Stepwise mutation of a nanobody against an archaeal peptidylprolyl isomerase

The target is a peptidylprolyl isomerase from Archaea, or possibly one domain of it: MIFLTSFKIVTEALDPDGIGLWDALTGGEEPSDIILLNSSVVLEISYVDSTDTRVDVDVEIELRPDFAPIHVENFLKLTSDGKYDNTEFHRIIDNFMIQGGDIDHLEGRGGYAGKWFGYCNGQESNSSDDCDQSSWTIPDETSSENPGLLHESCTISMAKTAPPNTGGSQFFLIPEDSEPKHLNGVHTVFGEIVSGCEHVTAISEVPTSGESPVNTVQLKNAYIVV

The starting nanobody, numbered sequentially along its chain, is: QVQLVESGGGLVQAGGSLRLSCAASGFTFSSVYPHWYRQAPGKEREWVAAIESDDGSTHYADSVKGRFTISRDNAKNTVYLQMNSLKPEDTAVYYCNVTMNKGGILLFQYWGQGTQVTVSS

In silico complex, binder last:
Amino acid sequence: MIFLTSFKIVTEALDPDGIGLWDALTGGEEPSDIILLNSSVVLEISYVDSTDTRVDVDVEIELRPDFAPIHVENFLKLTSDGKYDNTEFHRIIDNFMIQGGDIDHLEGRGGYAGKWFGYCNGQESNSSDDCDQSSWTIPDETSSENPGLLHESCTISMAKTAPPNTGGSQFFLIPEDSEPKHLNGVHTVFGEIVSGCEHVTAISEVPTSGESPVNTVQLKNAYIVV
Amino acid sequence: QVQLVESGGGLVQAGGSLRLSCAASGFTFSSVYPHWYRQAPGKEREWVAAIESDDGSTHYADSVKGRFTISRDNAKNTVYLQMNSLKPEDTAVYYCNVTMNKGGILLFQYWGQGTQVTVSS
């Protein structure tokens, strides 16, 4: 049931302009939900490599709605709406993770859910009427009893504040040499990097001032593939 | 070696009060975010309260707002949960947890062994 709901909502968000291909594949106006079962997102990232050259790389993430359907729906919604385009990986910690997805601003203090999922600053609510969009969050899809996917190398997970149910738009990617197990049951892993994880590792090693990259690491574009 | 030891649990009548303590050794509370969680039989562990390390701001689950107060004494390396107007649904094992979140990502956490609170009607 959850997959079908997420599948349907994401398909509607992915094709707001309506194209004849969707009609042909689905036999009507209702968009096909087939994409959700096999959807990946490609992140096009620009960074300055170890040769002092700015390069463009692709990271492809296979999403796992079987473990984290709401996180996947949120990520796909934000992606299809172009919210991640021209954002940055503003926080980088070698041997740990690279963090980005602040759709409000570049510095990492912002971000919100791509639509109303029923949570305002981590508190469940029946209506968005008293909840500013900047406070829209998604529920955790992990717990100490049922952690789901674990924080292994080459995975994507959701950033959040200390209270539960406070994920918005910010996420982090785990490089090849990192398995931060203390995050299991607290942060929701919602996908696996199937191509380009070596780029995540290289980006995690860029020069930083504190935890901020010296040269901008830009998420130029995010897009969905099937 | 890091240890968190909860104490102060027990049996109390509905409407009563208890004060839980969480004493830390092996690290200093002033640099971390203490939390209280609870777990009722057959239910998932739920967050109850937190106190910020920087400005002392307190946060509560809706189910306990106005009844529970989290506080800390950095000199004693101890965090407290004052529980007033207790209800039978507050019956649970209460856990002290300390975390360090930076930039919205958990850097580490530690759990105590828990203390039982039973509220009779």

All structures and mutational effects described here are inferred from computational predictions rather than measured.

The first step mutates isoleucine 105 to methionine and leucine 107 to phenylalanine in the binder's CDR3, and predicted affinity decreases sharply. In the starting design, which remains the reference, Ile105 sits among the target's Phe96, Met97, Gln99, Phe172, Leu183 and His187, a largely hydrophobic pocket, while the Leu107 backbone hydrogen-bonds to target His182. The variant cannot be placed reliably, and the two mutations' effects cannot be separated.

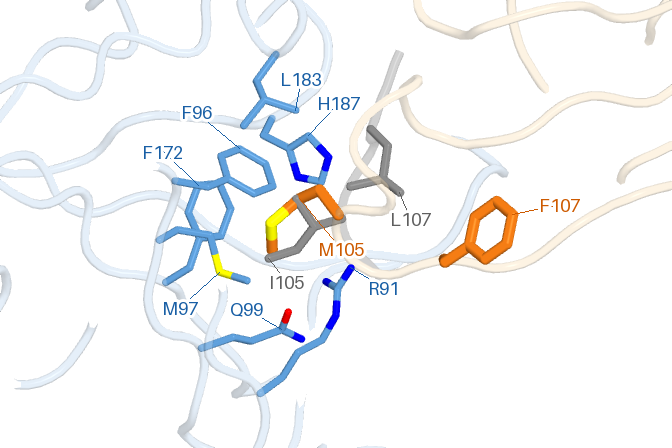
Isoleucine 105 to methionine and leucine 107 to phenylalanine near target Phe96, Phe172 and Leu183, with old side chains gray, new ones orange and target residues blue. Dashes in these pictures mark polar contacts in a single prediction; some don't hold up in repeat predictions, and the text doesn't count them.

Mutating asparagine 101 to tyrosine and isoleucine 105 to tyrosine, both in CDR3, gives a design that underperforms in silico. Asn101 originally rests against target Ala162, but the variant's binding mode is uncertain. A large, polar ring may fit the Ile105 pocket poorly, although either tyrosine could be responsible.

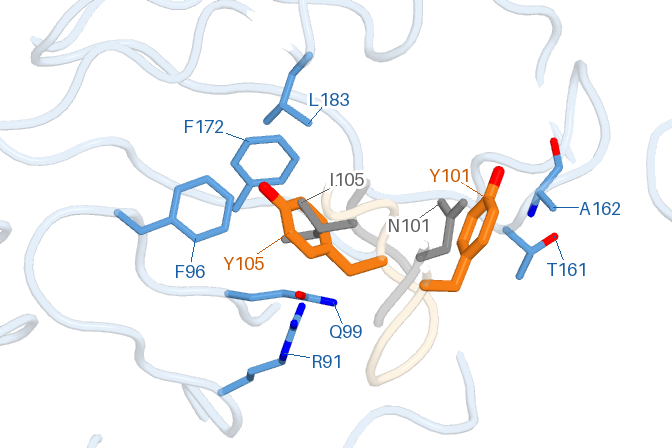
Asparagine 101 to tyrosine and isoleucine 105 to tyrosine, with target Phe96, Ala162 and Phe172.

Changing glycine 104 to threonine in CDR3 is predicted to be very harmful. Gly104 forms a backbone-to-backbone hydrogen bond with target Lys160, whereas the variant has no dependable pose. Threonine branches close to the main chain and may disfavor the conformation that this bond requires.

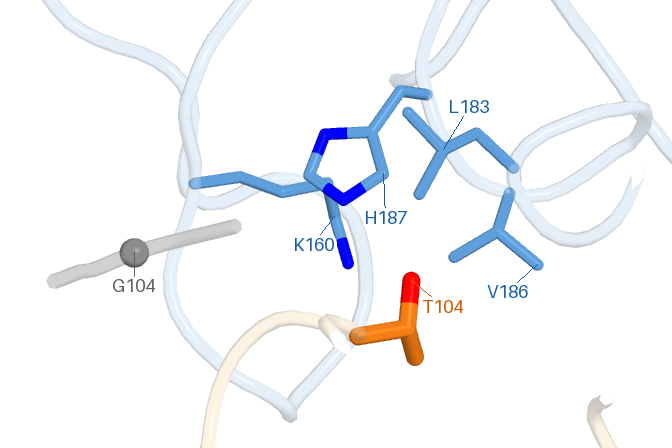
Glycine 104 to threonine, laid onto the earlier design's pose, with target Lys160, Val186 and His187.

With asparagine 101 to phenylalanine, predicted affinity increases greatly, and the variant becomes the reference. Where asparagine reaches only target Ala162, the ring also lies against Lys160 and Thr161, probably burying more nonpolar surface along this loop. The binder's framework residue Glu44 also gains a hydrogen bond to target Asn146.

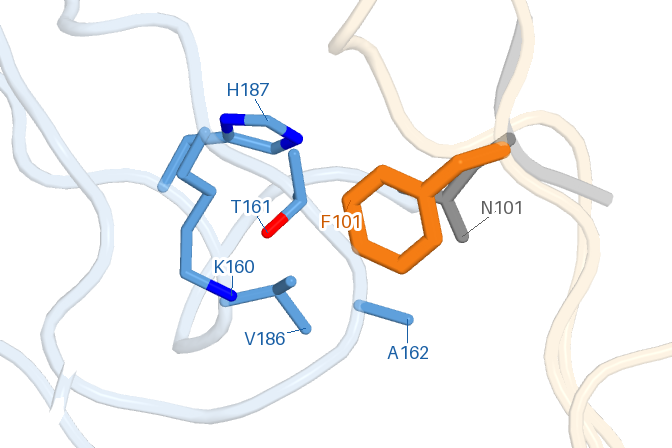
Asparagine 101 to phenylalanine beside target Lys160, Thr161 and Ala162.

Glycine 104 to arginine is predicted to be harmless but no improvement, so the reference stays. Arginine keeps the backbone bond to target Lys160, lies along Lys160 and Thr161, and hydrogen-bonds to the backbone of Gly108 and Arg109. The position can thus hold a long side chain, though the added contacts bring no evident gain.

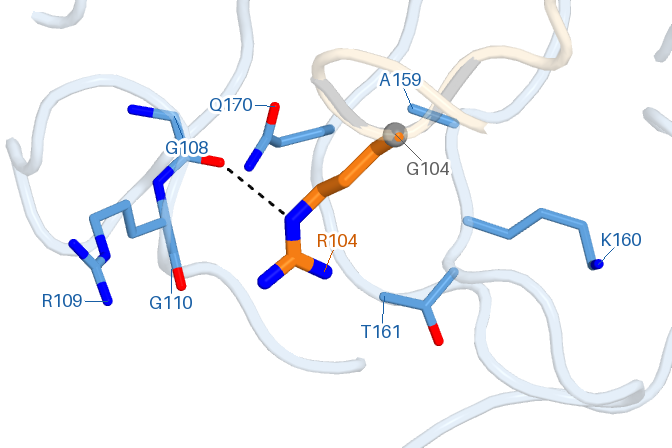
Glycine 104 to arginine, with target Gly108, Arg109, Lys160 and Thr161.

The next step, isoleucine 105 to leucine, is far inferior by the score. The modelled binder shifts, and Leu105 meets target Leu37 instead of the pocket around Phe96 and Phe172. Binder Glu44 also stops packing against target Glu145. Since these isomers differ only in branching, the pocket appears to select for shape as well as hydrophobicity.

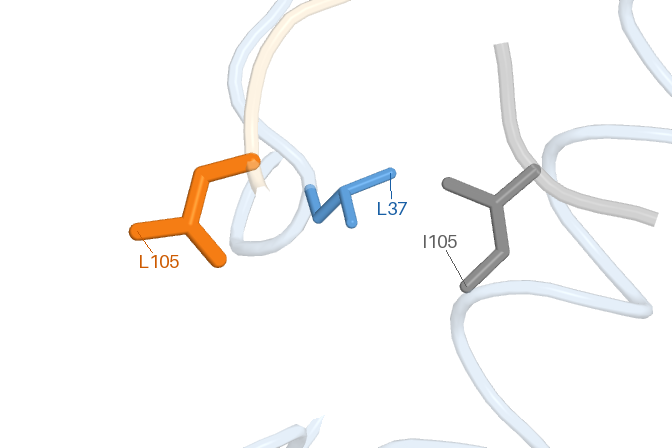
Isoleucine 105 to leucine near target Leu37, with the old binder laid onto the new pose.

Predicted affinity decreases steeply on mutating leucine 106 to alanine in CDR3. The backbone hydrogen bonds to target His182 and His187 survive, but the contact with Val186 disappears. Binder Phe101 now touches that valine, while Glu44 loses its contacts with target Glu145 and Asn146. Backbone bonds alone seem insufficient without leucine's nonpolar bulk.

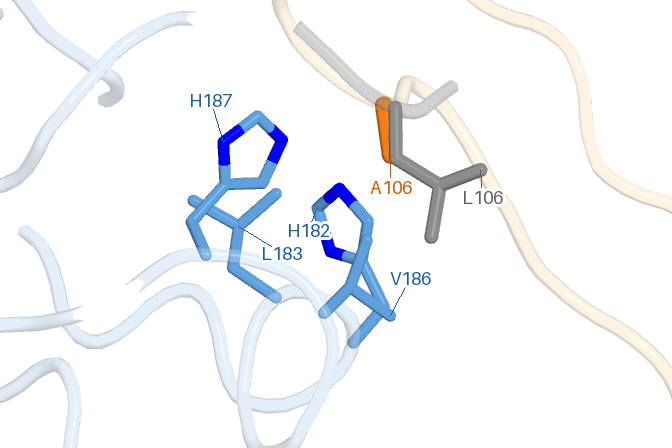
Leucine 106 to alanine, with target His182, Val186 and His187.

Glycine 104 to aspartate underperforms markedly in silico. Aspartate retains the backbone bond to target Lys160, adds a hydrogen bond to Gln99 and contacts Ala159 and Lys160. Elsewhere, binder His35 loses target Ala162, and Tyr33 replaces His59 against target Pro163. Partly burying a short, charged side chain may cost more than the new bond returns.

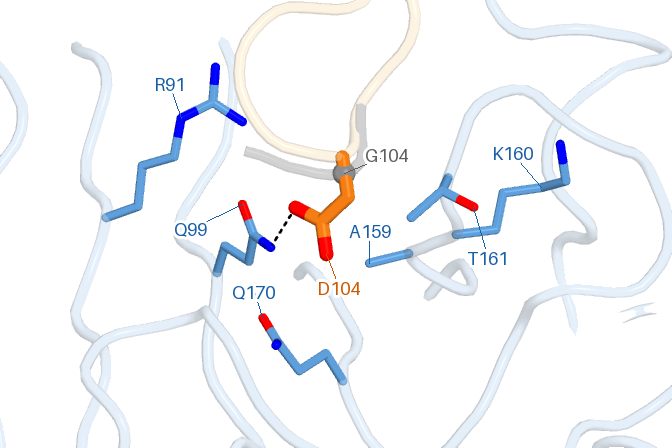
Glycine 104 to aspartate, with target Gln99, Ala159 and Lys160.

Later in CDR3, glutamine 109 to leucine is predicted to be strongly harmful. Glutamine only grazes target Val186, and leucine makes no persistent contact with the target. So small a difference does not explain so large an effect.

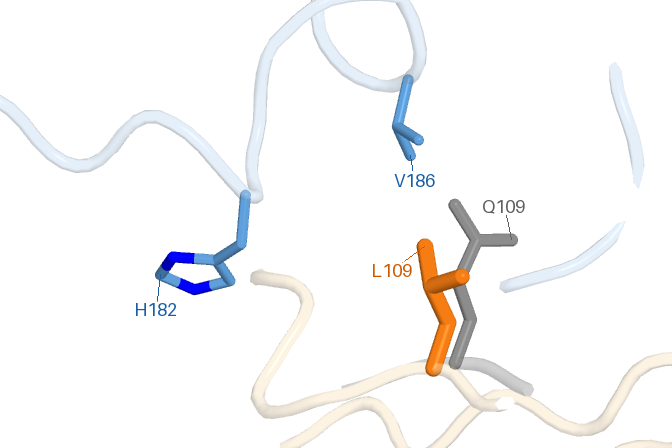
Glutamine 109 to leucine near target His182 and Val186.

Mutating phenylalanine 101 to glutamine yields a design much inferior by the score. Glutamine still touches target Ala162 and hydrogen-bonds to the Lys160 backbone, but gives up the ring's packing against Lys160 and Thr161. Like the original asparagine, a polar amide seems a poor substitute for a broad nonpolar face.

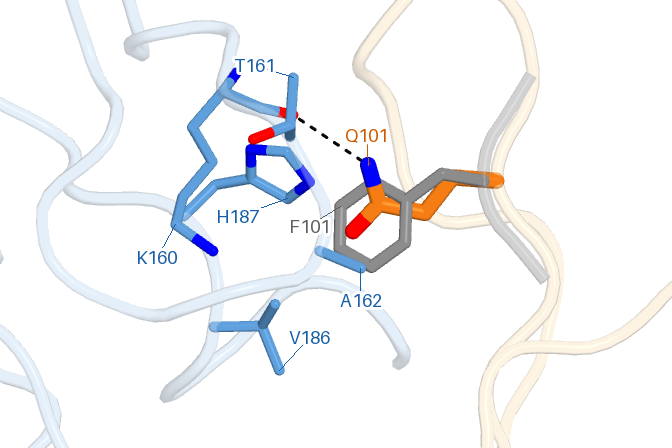
Phenylalanine 101 to glutamine beside target Lys160, Thr161 and Ala162.

Combining glycine 103 to tyrosine with glycine 104 to arginine leaves predicted affinity essentially unchanged, and neither is carried forward. Tyr103 preserves glycine's backbone hydrogen bond to target Gln99 and leans on Arg91. Arg104 again lies along target Lys160 and Thr161 and bonds to the Arg109 backbone, and binder Tyr33 picks up target Pro163. There is apparently room for both side chains, but little reward.

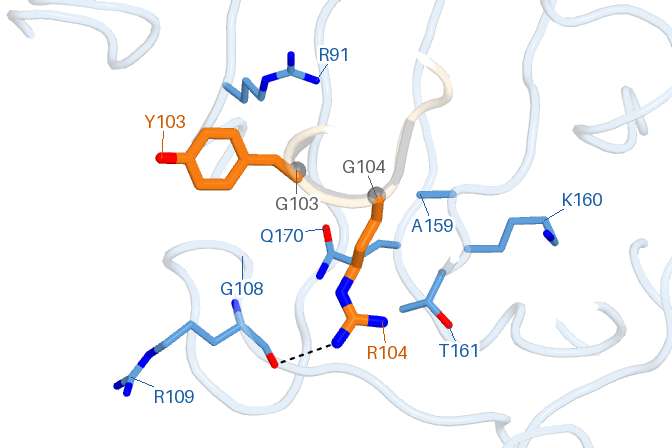
Glycine 103 to tyrosine and glycine 104 to arginine, with target Arg91, Arg109 and Lys160.

Pairing glutamate 52 to aspartate in CDR2 with glycine 104 to arginine outperforms the reference in silico, and both mutations are kept. Arg104 bonds to the backbone of target Gly108, Arg109 and Lys160, as it does alone, while neither acid at position 52 engages the target consistently. Because arginine alone is neutral, the gain presumably comes from Asp52 or the combination, for reasons the contacts do not reveal.

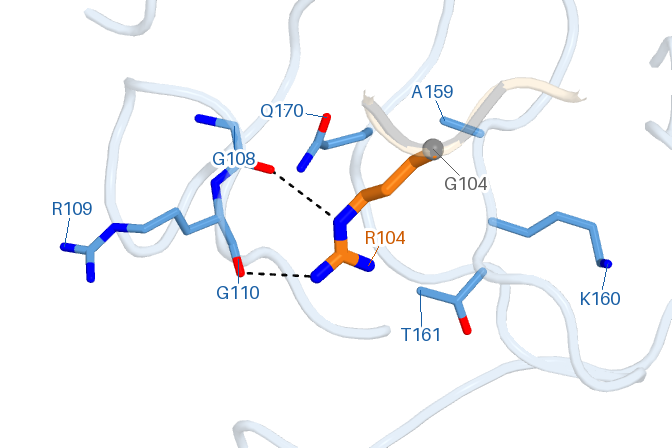
Glycine 104 to arginine in the double mutant, with target Gly108, Arg109, Lys160 and Thr161.

In CDR1, proline 34 to tryptophan is predicted to be helpful and joins the reference. Neither residue holds a contact with the target, so any explanation is indirect. Tryptophan may improve the nanobody's internal packing, supporting its neighbors Tyr33 and His35, which do face the target.

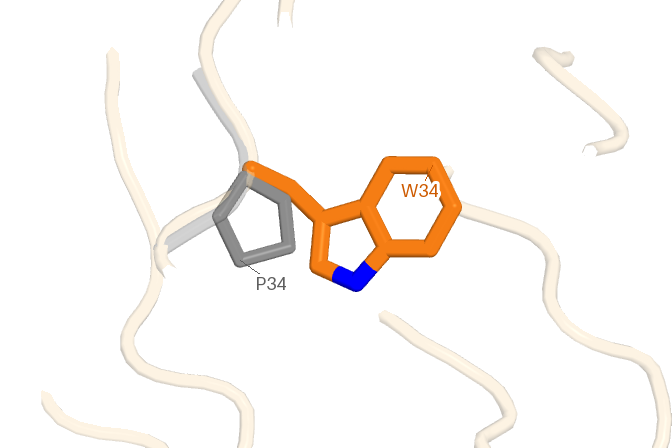
Proline 34 to tryptophan, with no target residue close enough to be drawn.

Leucine 107 to phenylalanine, now made alone, is about level with the reference by the score and is not retained. Both residues merely brush target His182, although the salt bridge from binder Lys102 to target Glu211 is lost. This tolerance points to Met105 as the likelier problem in the first step, albeit on a different background.

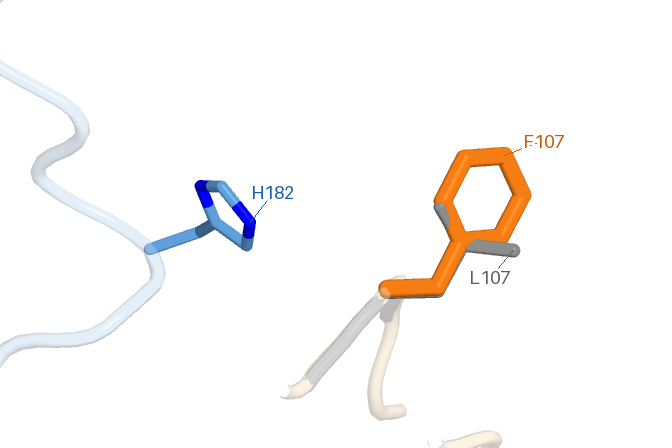
Leucine 107 to phenylalanine beside target His182.

When phenylalanine 101 to tyrosine accompanies isoleucine 105 to phenylalanine, predicted affinity decreases substantially. Tyr101 keeps the packing on target Lys160, Thr161 and Ala162 and adds a hydrogen bond to Lys160, but loses the contact Phe101 now has with His187. Phe105 retains target Phe96 and Met97, yet trades Gln99, Phe172, Leu183 and His187 for Arg91 and Ile93, while binder Arg104 gains target Ala159. The larger ring may not seat fully in the pocket, though neither mutation is isolated.

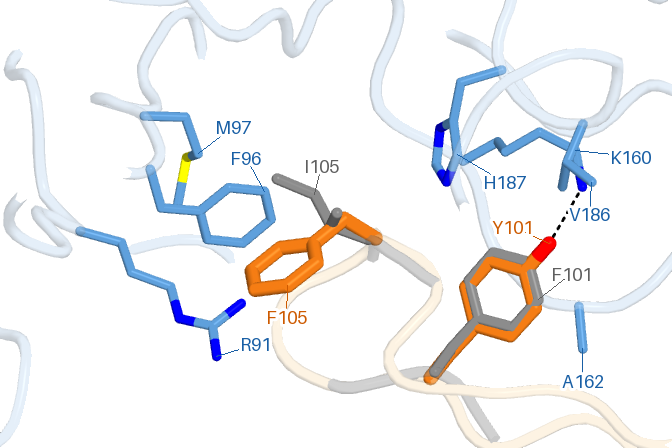
Phenylalanine 101 to tyrosine and isoleucine 105 to phenylalanine, with target Arg91, Phe96, Lys160 and His187.

The best design overall carries proline 34 to tryptophan, glutamate 52 to aspartate, asparagine 101 to phenylalanine and glycine 104 to arginine. It has a confidently modelled interface and far outperforms the start in silico: QVQLVESGGGLVQAGGSLRLSCAASGFTFSSVYWHWYRQAPGKEREWVAAIDSDDGSTHYADSVKGRFTISRDNAKNTVYLQMNSLKPEDTAVYYCNVTMFKGRILLFQYWGQGTQVTVSS

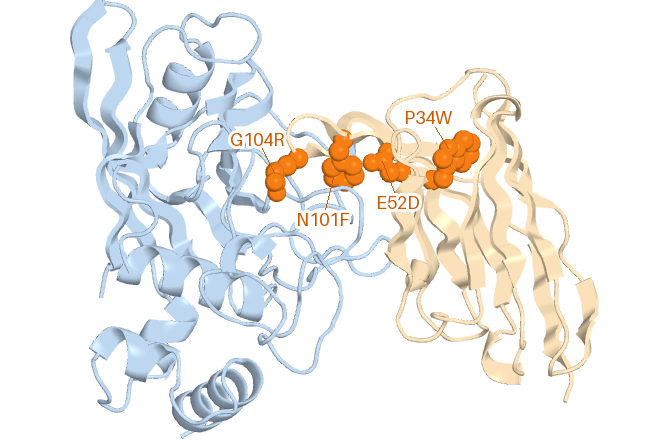
The whole final complex, with the target pale blue, the binder pale orange and the side chains that differ from the start as orange spheres.

Against this target, the predictions favor an interface carried by CDR3. They call for isoleucine at 105 in the pocket around target Phe96, Phe172 and Leu183, a nonpolar aromatic ring at 101 along target Lys160 to Ala162, and leucine's bulk at 106 against target Val186. Backbone hydrogen bonds from binder residues 102, 103, 104 and 106 secure the loop to target Arg91, Gln99, Lys160, His182 and His187. Around it, binder Tyr33, His35, Trp47 and His59 cover target Ala162 to Pro164. Position 104 accepts glycine or arginine, and positions 103 and 107 tolerate aromatic rings without benefit. Away from direct contact, the predictions prefer Trp34, and Asp52 in company with Arg104.

The changes they disfavor are amides at 101, threonine or aspartate at 104, alanine at 106, leucine at 109 and every replacement tried for Ile105, although only leucine is tested there alone. Preserving the fit of the hydrophobic side chains appears to matter more than adding hydrogen bonds.